A nanobody against a marine acylphosphatase-like domain

The starting design, a nanobody of 125 residues, lay along an exposed strand and a neighboring helix of its target, an acylphosphatase-like domain-containing protein from a marine metagenome. All structures and binding outcomes described here were computed, and none was measured.

Target sequence: MSKITRFVVKGHVQGVGFRWATREQALQRGLCGWVQNCSDGSVEVLAKGAENTLSSFKTWLWQGPSGSRVSEIHVTLKEEESVADTFYIR

Starting design: QVQLVESGGGLVQTGGSLRLSCAASGRTSLIYSMGWFRQAPGKEREFVSSIDSGNDKTFYANSVKGRFTISRDNAKNTVYLQMNSLKAEDTAVYYCAAALEVIITRRGRSGFQYWGQGTQVTVSS

Modelled complex:
Amino acid sequence: MSKITRFVVKGHVQGVGFRWATREQALQRGLCGWVQNCSDGSVEVLAKGAENTLSSFKTWLWQGPSGSRVSEIHVTLKEEESVADTFYIR
Amino acid sequence: QVQLVESGGGLVQTGGSLRLSCAASGRTSLIYSMGWFRQAPGKEREFVSSIDSGNDKTFYANSVKGRFTISRDNAKNTVYLQMNSLKAEDTAVYYCAAALEVIITRRGRSGFQYWGQGTQVTVSS
């Protein structure tokens, strides 16, 4: 069953290739959605896919790309939201 | 909009077992995590265990690992805490909790917004 999950990733996560790495990891897993930088320095991710896939993706978000340092992740389930058929940077 | 009702507390001797139940009702489809906290007299409330929705990933405080097991019945929106090898130190009011948004840090998990009324567990020697 597909789920839609919002992740807000906090730490030293902008300017370190986080969005590009996130897109690569999401595409490898067949996840749909998007990633963006936020004005407060966080990275926001919306991802749609199977729950086990989203769980492994969350584990990767904790690691992040080389040069990043993740301090917190805020996780919220979403019931209804339009999601593109791909994963893109916005 | 989430209601939580605990049951299963009671008096038990050291080394004994109890099983706590927590039934969730209301808008349960958005619950990301359910779990248990406890508060002994004169102490701060502390995390005991939680279970995430979906893959049923579980988390335990070090003081209860190997003795307590959390599980979930999605069809009934109910979470269970099997407590084995009980010690006097386990005496506390146990609270069921639910989180719609979970905040994960290196120190642990927070963001539990909904709470039950608590059920007393008393372990006597």

Residues are numbered sequentially along each chain. In the binder's third complementarity-determining loop, CDR3, Val102 and Ile104 paired backbone to backbone with the target's Val75 and Ile73, while Glu101 hydrogen-bonded to the target's His74. In CDR1, Arg27 and Ser29 engaged the target's Glu79. The target's helical Lys58 received a hydrogen bond from binder Tyr32 and a salt bridge from Asp52 of CDR2. The starting design served as the first running best.

1. The first mutant changed serine 53 to aspartate and threonine 105 to isoleucine, and its predicted grip on the target loosened greatly. Ser53 in CDR2 had grazed the target's Leu77, and Thr105 in CDR3 had rested against its Glu72. The mutant could not be placed reliably, so its contacts were unknown. A new carboxylate near the target's Glu51 may have been repelled, but neither replacement was tested alone.

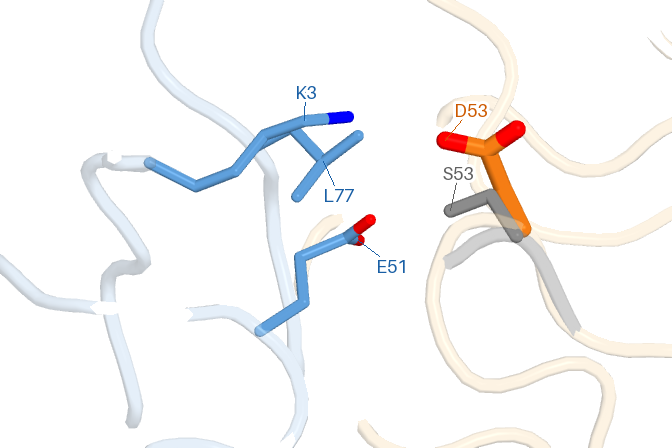
Serine 53 to aspartate, laid onto the earlier pose near target Lys3, Glu51 and Leu77, with the old side chain gray, the new one orange and target residues blue. Throughout, dashed lines are the polar contacts of just the one model drawn; the text follows the consensus of the predictions, so the two can differ.

2. Changing tyrosine 32 to methionine and isoleucine 103 to lysine had an unfavorable predicted effect on binding. Met32 gave up the hydrogen bond to the target's Lys58 and lay across its Val75, Thr76 and Leu77. Lys103 still leaned on the target's His74, but binder Glu101 lost its hydrogen bond to that histidine. The new positive charge may have distracted the nearby glutamate, although the methionine could also have been responsible.

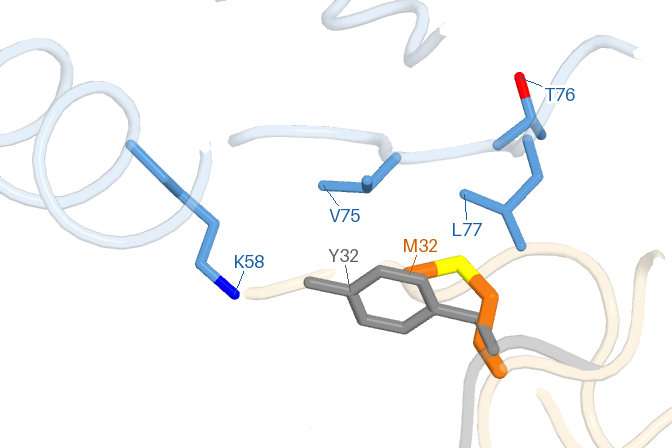
Tyrosine 32 to methionine, with target Lys58, Val75, Thr76 and Leu77.

3. With leucine 30 changed to phenylalanine, glycine 54 to arginine and leucine 100 to phenylalanine, the binder's hold was expected to loosen. Arg54 in CDR2 formed a salt bridge with the target's Glu51 and hydrogen bonds to its Thr5 and the backbone of Ile4. However, Phe30 lost touch with the target's Leu77, Phe100 stayed peripheral, and the salt bridges of binder Arg27 and Asp52 disappeared. The new polar contacts apparently did not repay those losses.

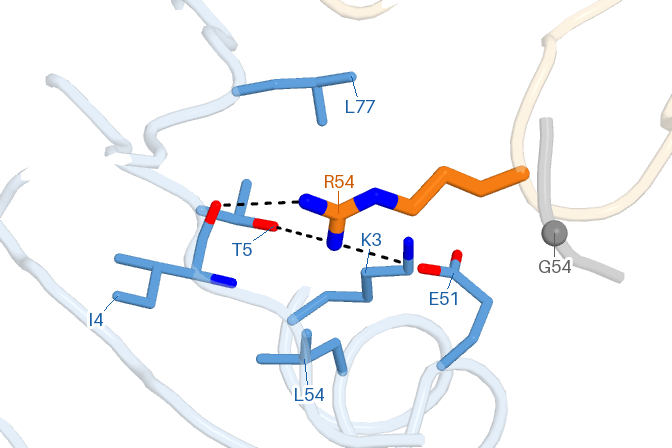
Glycine 54 to arginine, with target Lys3, Ile4, Thr5, Glu51, Leu54 and Leu77.

4. By the model's reckoning, changing threonine 105 to serine gave about as good a binder as the running best. Without its methyl group, the side chain only brushed the target's Glu72, Ser71 and Trp62. Meanwhile binder Glu101 settled against the target's Thr76, and Ile104 against its Lys58. The methyl contact seemed to be minor or readily offset, and the starting design was retained.

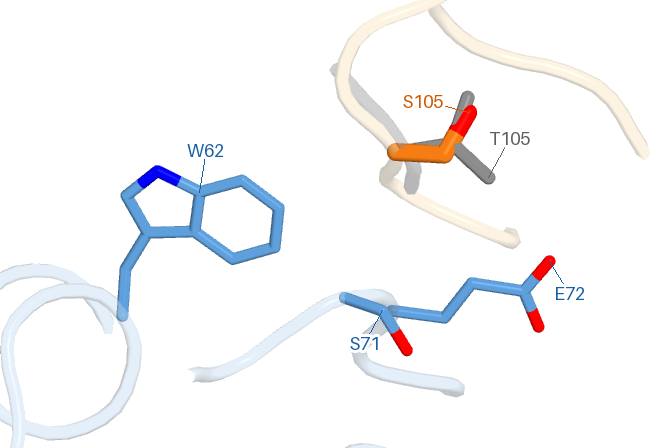
Threonine 105 to serine, with target Trp62, Ser71 and Glu72.

5. Together, glycine 54 to isoleucine, asparagine 55 to glycine and leucine 100 to phenylalanine pushed predicted binding upward. Where the glycine had scarcely reached the target's Glu51, Ile54 nestled among its helical Glu51, Leu54 and Ser55 and its strand residue Leu77. Binder positions 55 and 100 remained marginal. Burial of a nonpolar side chain between helix and strand was the likeliest explanation, though it was not isolated. This mutant became the running best.

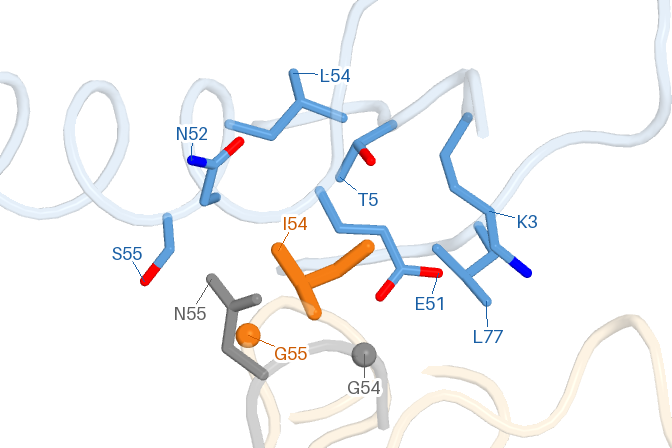
Glycine 54 to isoleucine and asparagine 55 to glycine, with target residues including Glu51, Leu54, Ser55 and Leu77.

6. Changing arginine 27 to methionine and aspartate 52 to serine appeared, in the prediction, to impair binding severely. Arg27 had paired with the target's Glu79 and Asp52 with its Lys58, and neither uncharged replacement could form a salt bridge. No dependable pose emerged. The charge pairs probably helped to position the nanobody, but their separate contributions remained unknown.

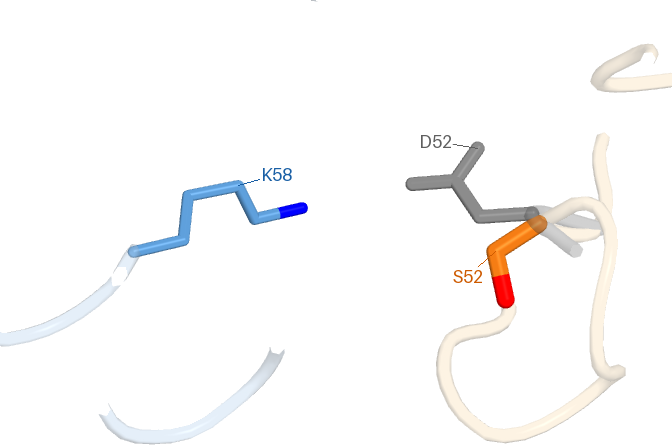
Aspartate 52 to serine, laid onto the earlier pose beside target Lys58.

7. The next mutant changed leucine 30 to tyrosine, phenylalanine 100 to tyrosine and glutamate 101 to aspartate, and its modelled grip loosened sharply. Tyr30 kept the contact with the target's Glu79, and Tyr100 stayed at the margin. Asp101, one methylene shorter than glutamate, left the target's His74 and hydrogen-bonded to its Thr76 instead. Reach to the histidine may have mattered, but these contacts hardly explained so large a decline.

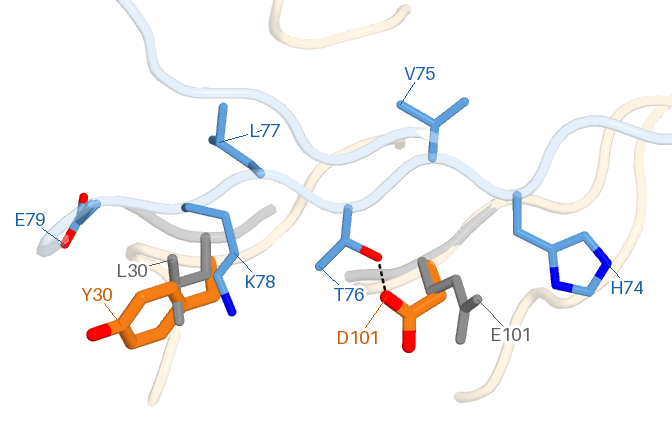
Glutamate 101 to aspartate and leucine 30 to tyrosine, with the target stretch from His74 to Glu79.

8. Changing tyrosine 32 to phenylalanine had essentially no predicted effect on binding. This replacement removed only the hydroxyl group, and with it the hydrogen bond to the target's Lys58, while the ring stayed against its Val75 and Leu77. The hydrogen bond therefore seemed dispensable, perhaps because water can satisfy an exposed lysine equally well. The running best was unchanged.

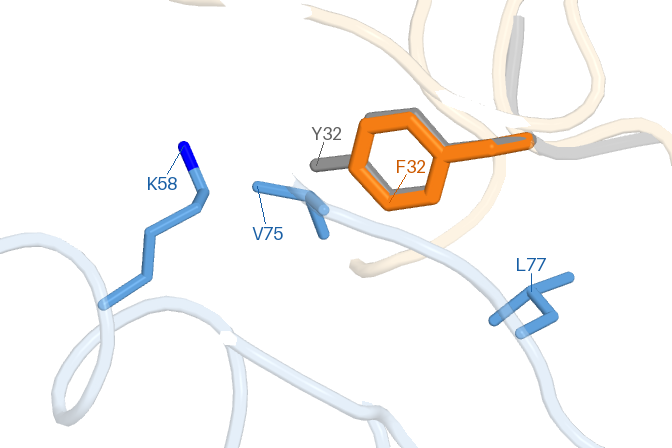
Tyrosine 32 to phenylalanine, with target Lys58, Val75 and Leu77.

9. With leucine 30 changed to histidine, glutamate 101 to tyrosine and isoleucine 103 to tyrosine, the binder's hold was predicted to loosen drastically. Glu101 and Ile103 had both met the target's His74, and Leu30 its Glu79. The mutant yielded no trustworthy pose. Bulky rings around the histidine might have disturbed the adjacent backbone pairing, although no contacts were available to confirm this.

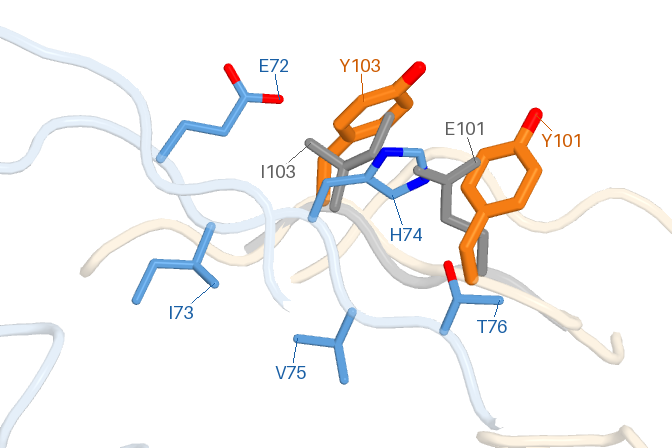
Glutamate 101 to tyrosine and isoleucine 103 to tyrosine, with the target strand from Glu72 to Thr76.

10. By the model's reckoning, changing isoleucine 31 to leucine left the binder about level with the running best. Both isomers merely skimmed the target's Leu77, although the neighboring binder residue Leu30 now rested against it. This CDR1 position seemed too peripheral for the branching of its side chain to matter, and the replacement was not kept.

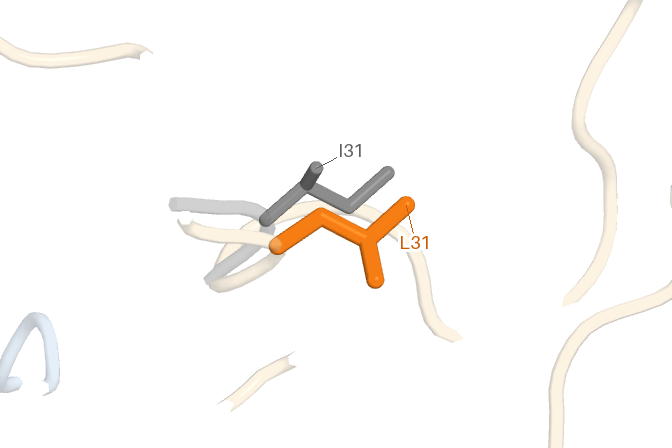
Isoleucine 31 to leucine, with no target residue near enough to be drawn.

11. Changing leucine 30 to histidine and isoleucine 104 to phenylalanine moved predicted binding little in either direction. Phe104 preserved the backbone pairing with the target's Ile73 and spread beyond its Trp62 to Lys58 and Val75, while binder Arg106 gained a hydrogen bond to the Trp62 backbone. However, His30 made no lasting contact, binder Tyr32 and Asp52 lost their bonds to the target's Lys58, and Glu101 lost its bond to the target's His74. Gains and losses plausibly cancelled, and the running best stood.

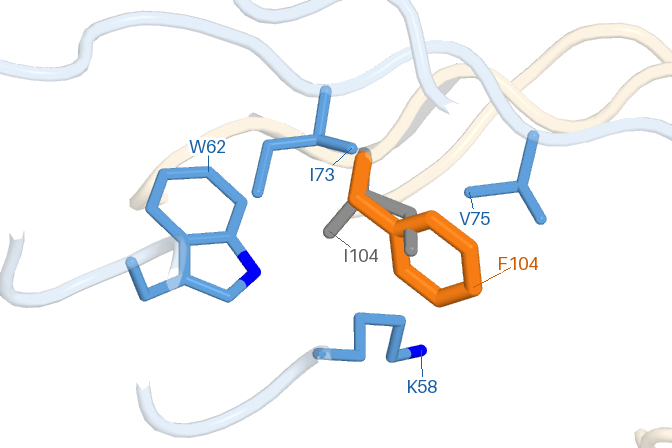
Isoleucine 104 to phenylalanine, with target Lys58, Trp62, Ile73 and Val75.

12. Changing tyrosine 32 to valine appeared, in the prediction, to improve binding. Val32 gave up the hydrogen bond to the target's Lys58 and sat against its Val75, Thr76 and Leu77. Since phenylalanine had brought no gain, a compact, branched side chain probably fitted this strand better than a ring. Methionine had reached the same residues, but its accompanying replacement prevented a clean comparison. The valine mutant became the running best.

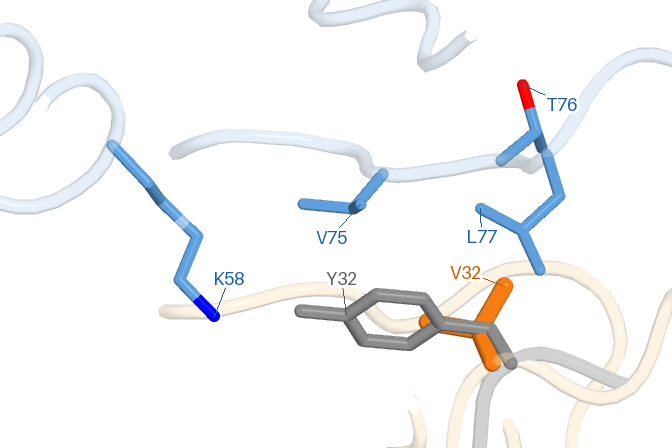
Tyrosine 32 to valine, with target Lys58, Val75, Thr76 and Leu77.

13. When isoleucine 54 was changed to alanine, glycine 55 to asparagine and phenylalanine 100 to leucine, the computed grip loosened greatly. Ala54 barely reached the target's Glu51, abandoning the isoleucine's contacts with its Thr5, Leu54, Ser55 and Leu77. The restored Asn55 hydrogen-bonded to the target's Ser55, Leu100 remained peripheral, and binder Glu101 no longer packed against the target's His74. The new hydrogen bond was apparently a poor substitute for filling the space between helix and strand.

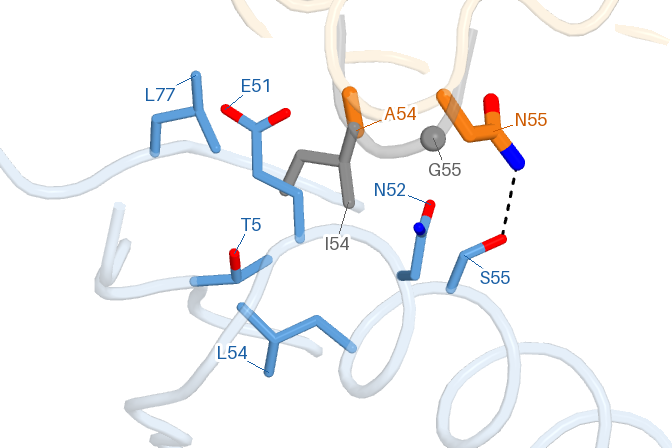
Isoleucine 54 to alanine and glycine 55 to asparagine, with target residues including Thr5, Glu51, Leu54, Ser55 and Leu77.

14. Changing aspartate 52 to tryptophan and arginine 106 to asparagine had an unfavorable predicted effect. Trp52 lay against the target's Lys58 but could not replace the salt bridge. Asn106 in CDR3 lost the arginine's hydrogen bond to the backbone of the target's Val70 and only grazed its Trp62. Binder Arg109 was no longer close to the like-charged Lys58, but any relief seemed insufficient to offset the lost polar contacts.

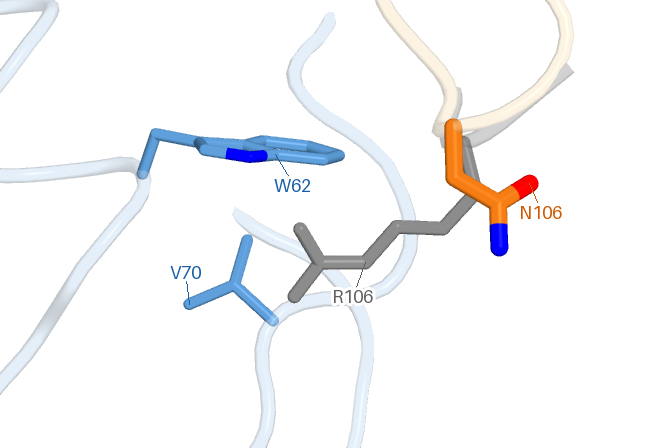
Arginine 106 to asparagine, with target Trp62 and Val70.

15. With serine 33 changed to alanine and serine 53 to threonine, the binder's hold was expected to tighten. Position 33 made no steady contact before or after, and Thr53 only brushed the target's Glu51. Elsewhere, binder Val102 and Ile104 gained packing against the target's Val75, and Ile54 exchanged the target's Thr5 for its Lys3. The benefit was probably indirect, through the seating of the loops, and could not be assigned to either replacement. Both entered the running best.

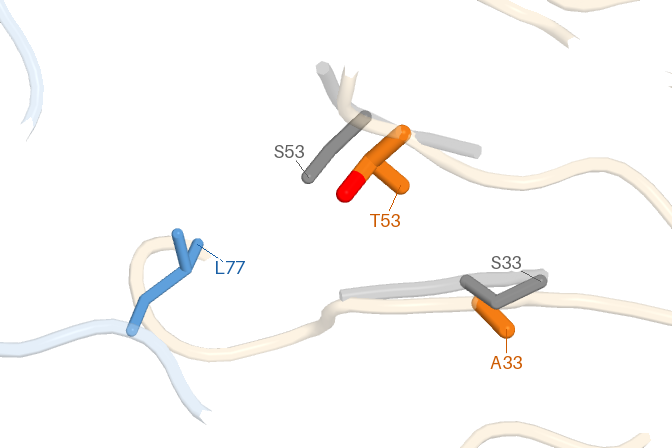
Serine 53 to threonine and serine 33 to alanine, with target Leu77.

16. By the model's reckoning, changing phenylalanine 100 to leucine gave a binder on a par with the running best. Either side chain only skirted the target's strand around Val75 and Thr76, and the phenylalanine was kept. This isolated reversal suggested that the outcomes of mutants 5 and 13 had arisen mainly at binder positions 54 and 55.

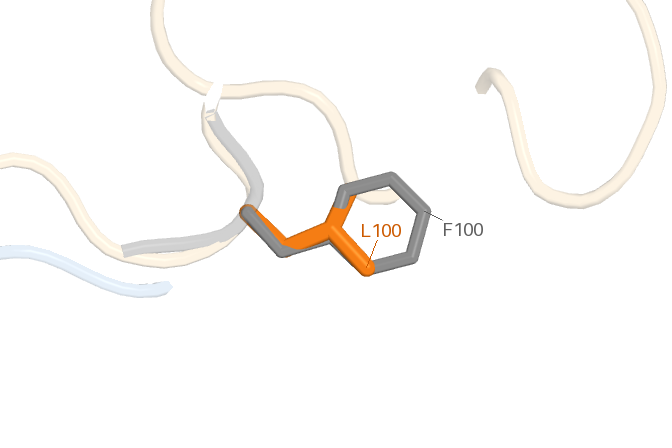
Phenylalanine 100 to leucine, with no target residue within drawing range.

Mutant 15 was the best design overall, with a confidently modelled interface and far better predicted binding than the start. It carried the replacements Val32, Ala33, Thr53, Ile54, Gly55 and Phe100.

Final design: QVQLVESGGGLVQTGGSLRLSCAASGRTSLIVAMGWFRQAPGKEREFVSSIDTIGDKTFYANSVKGRFTISRDNAKNTVYLQMNSLKAEDTAVYYCAAAFEVIITRRGRSGFQYWGQGTQVTVSS

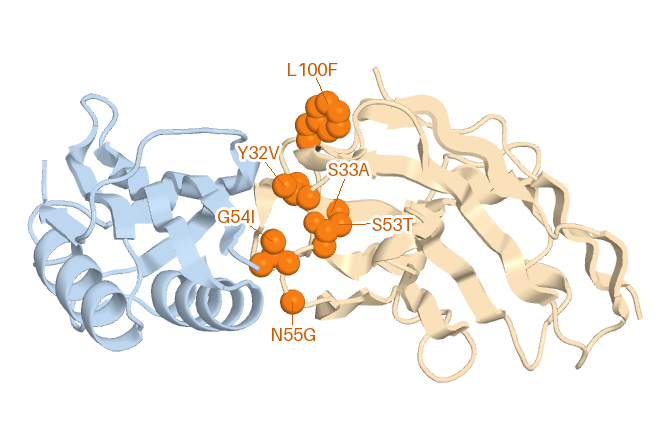
The whole final complex, with the target pale blue, the binder pale orange and the side chains that differ from the start as orange spheres.

For this target, the predictions favored a binder that paired its backbone at positions 102 and 104 with the exposed strand and covered the adjoining nonpolar surface. They favored a compact valine at 32 over the target's Val75 to Leu77, and an isoleucine at 54, alongside glycine at 55, between the target's helix and Leu77. Alanine at 33 with threonine at 53 helped as a pair, while positions 31, 100 and 105 tolerated the conservative replacements tried singly.

Around this core, the better designs kept Arg27 for the target's Glu79, Asp52 for its Lys58, Glu101 and Ile103 for its His74, and Arg106 for its Val70 backbone. The predictions argued against removing these charges, placing bulky rings around the histidine, or putting a very small or charged side chain at binder position 54, although each warning came from combined replacements. Added hydrogen bonds did not by themselves ensure better predicted binding, and close nonpolar fit with the existing salt bridges intact was the better guide.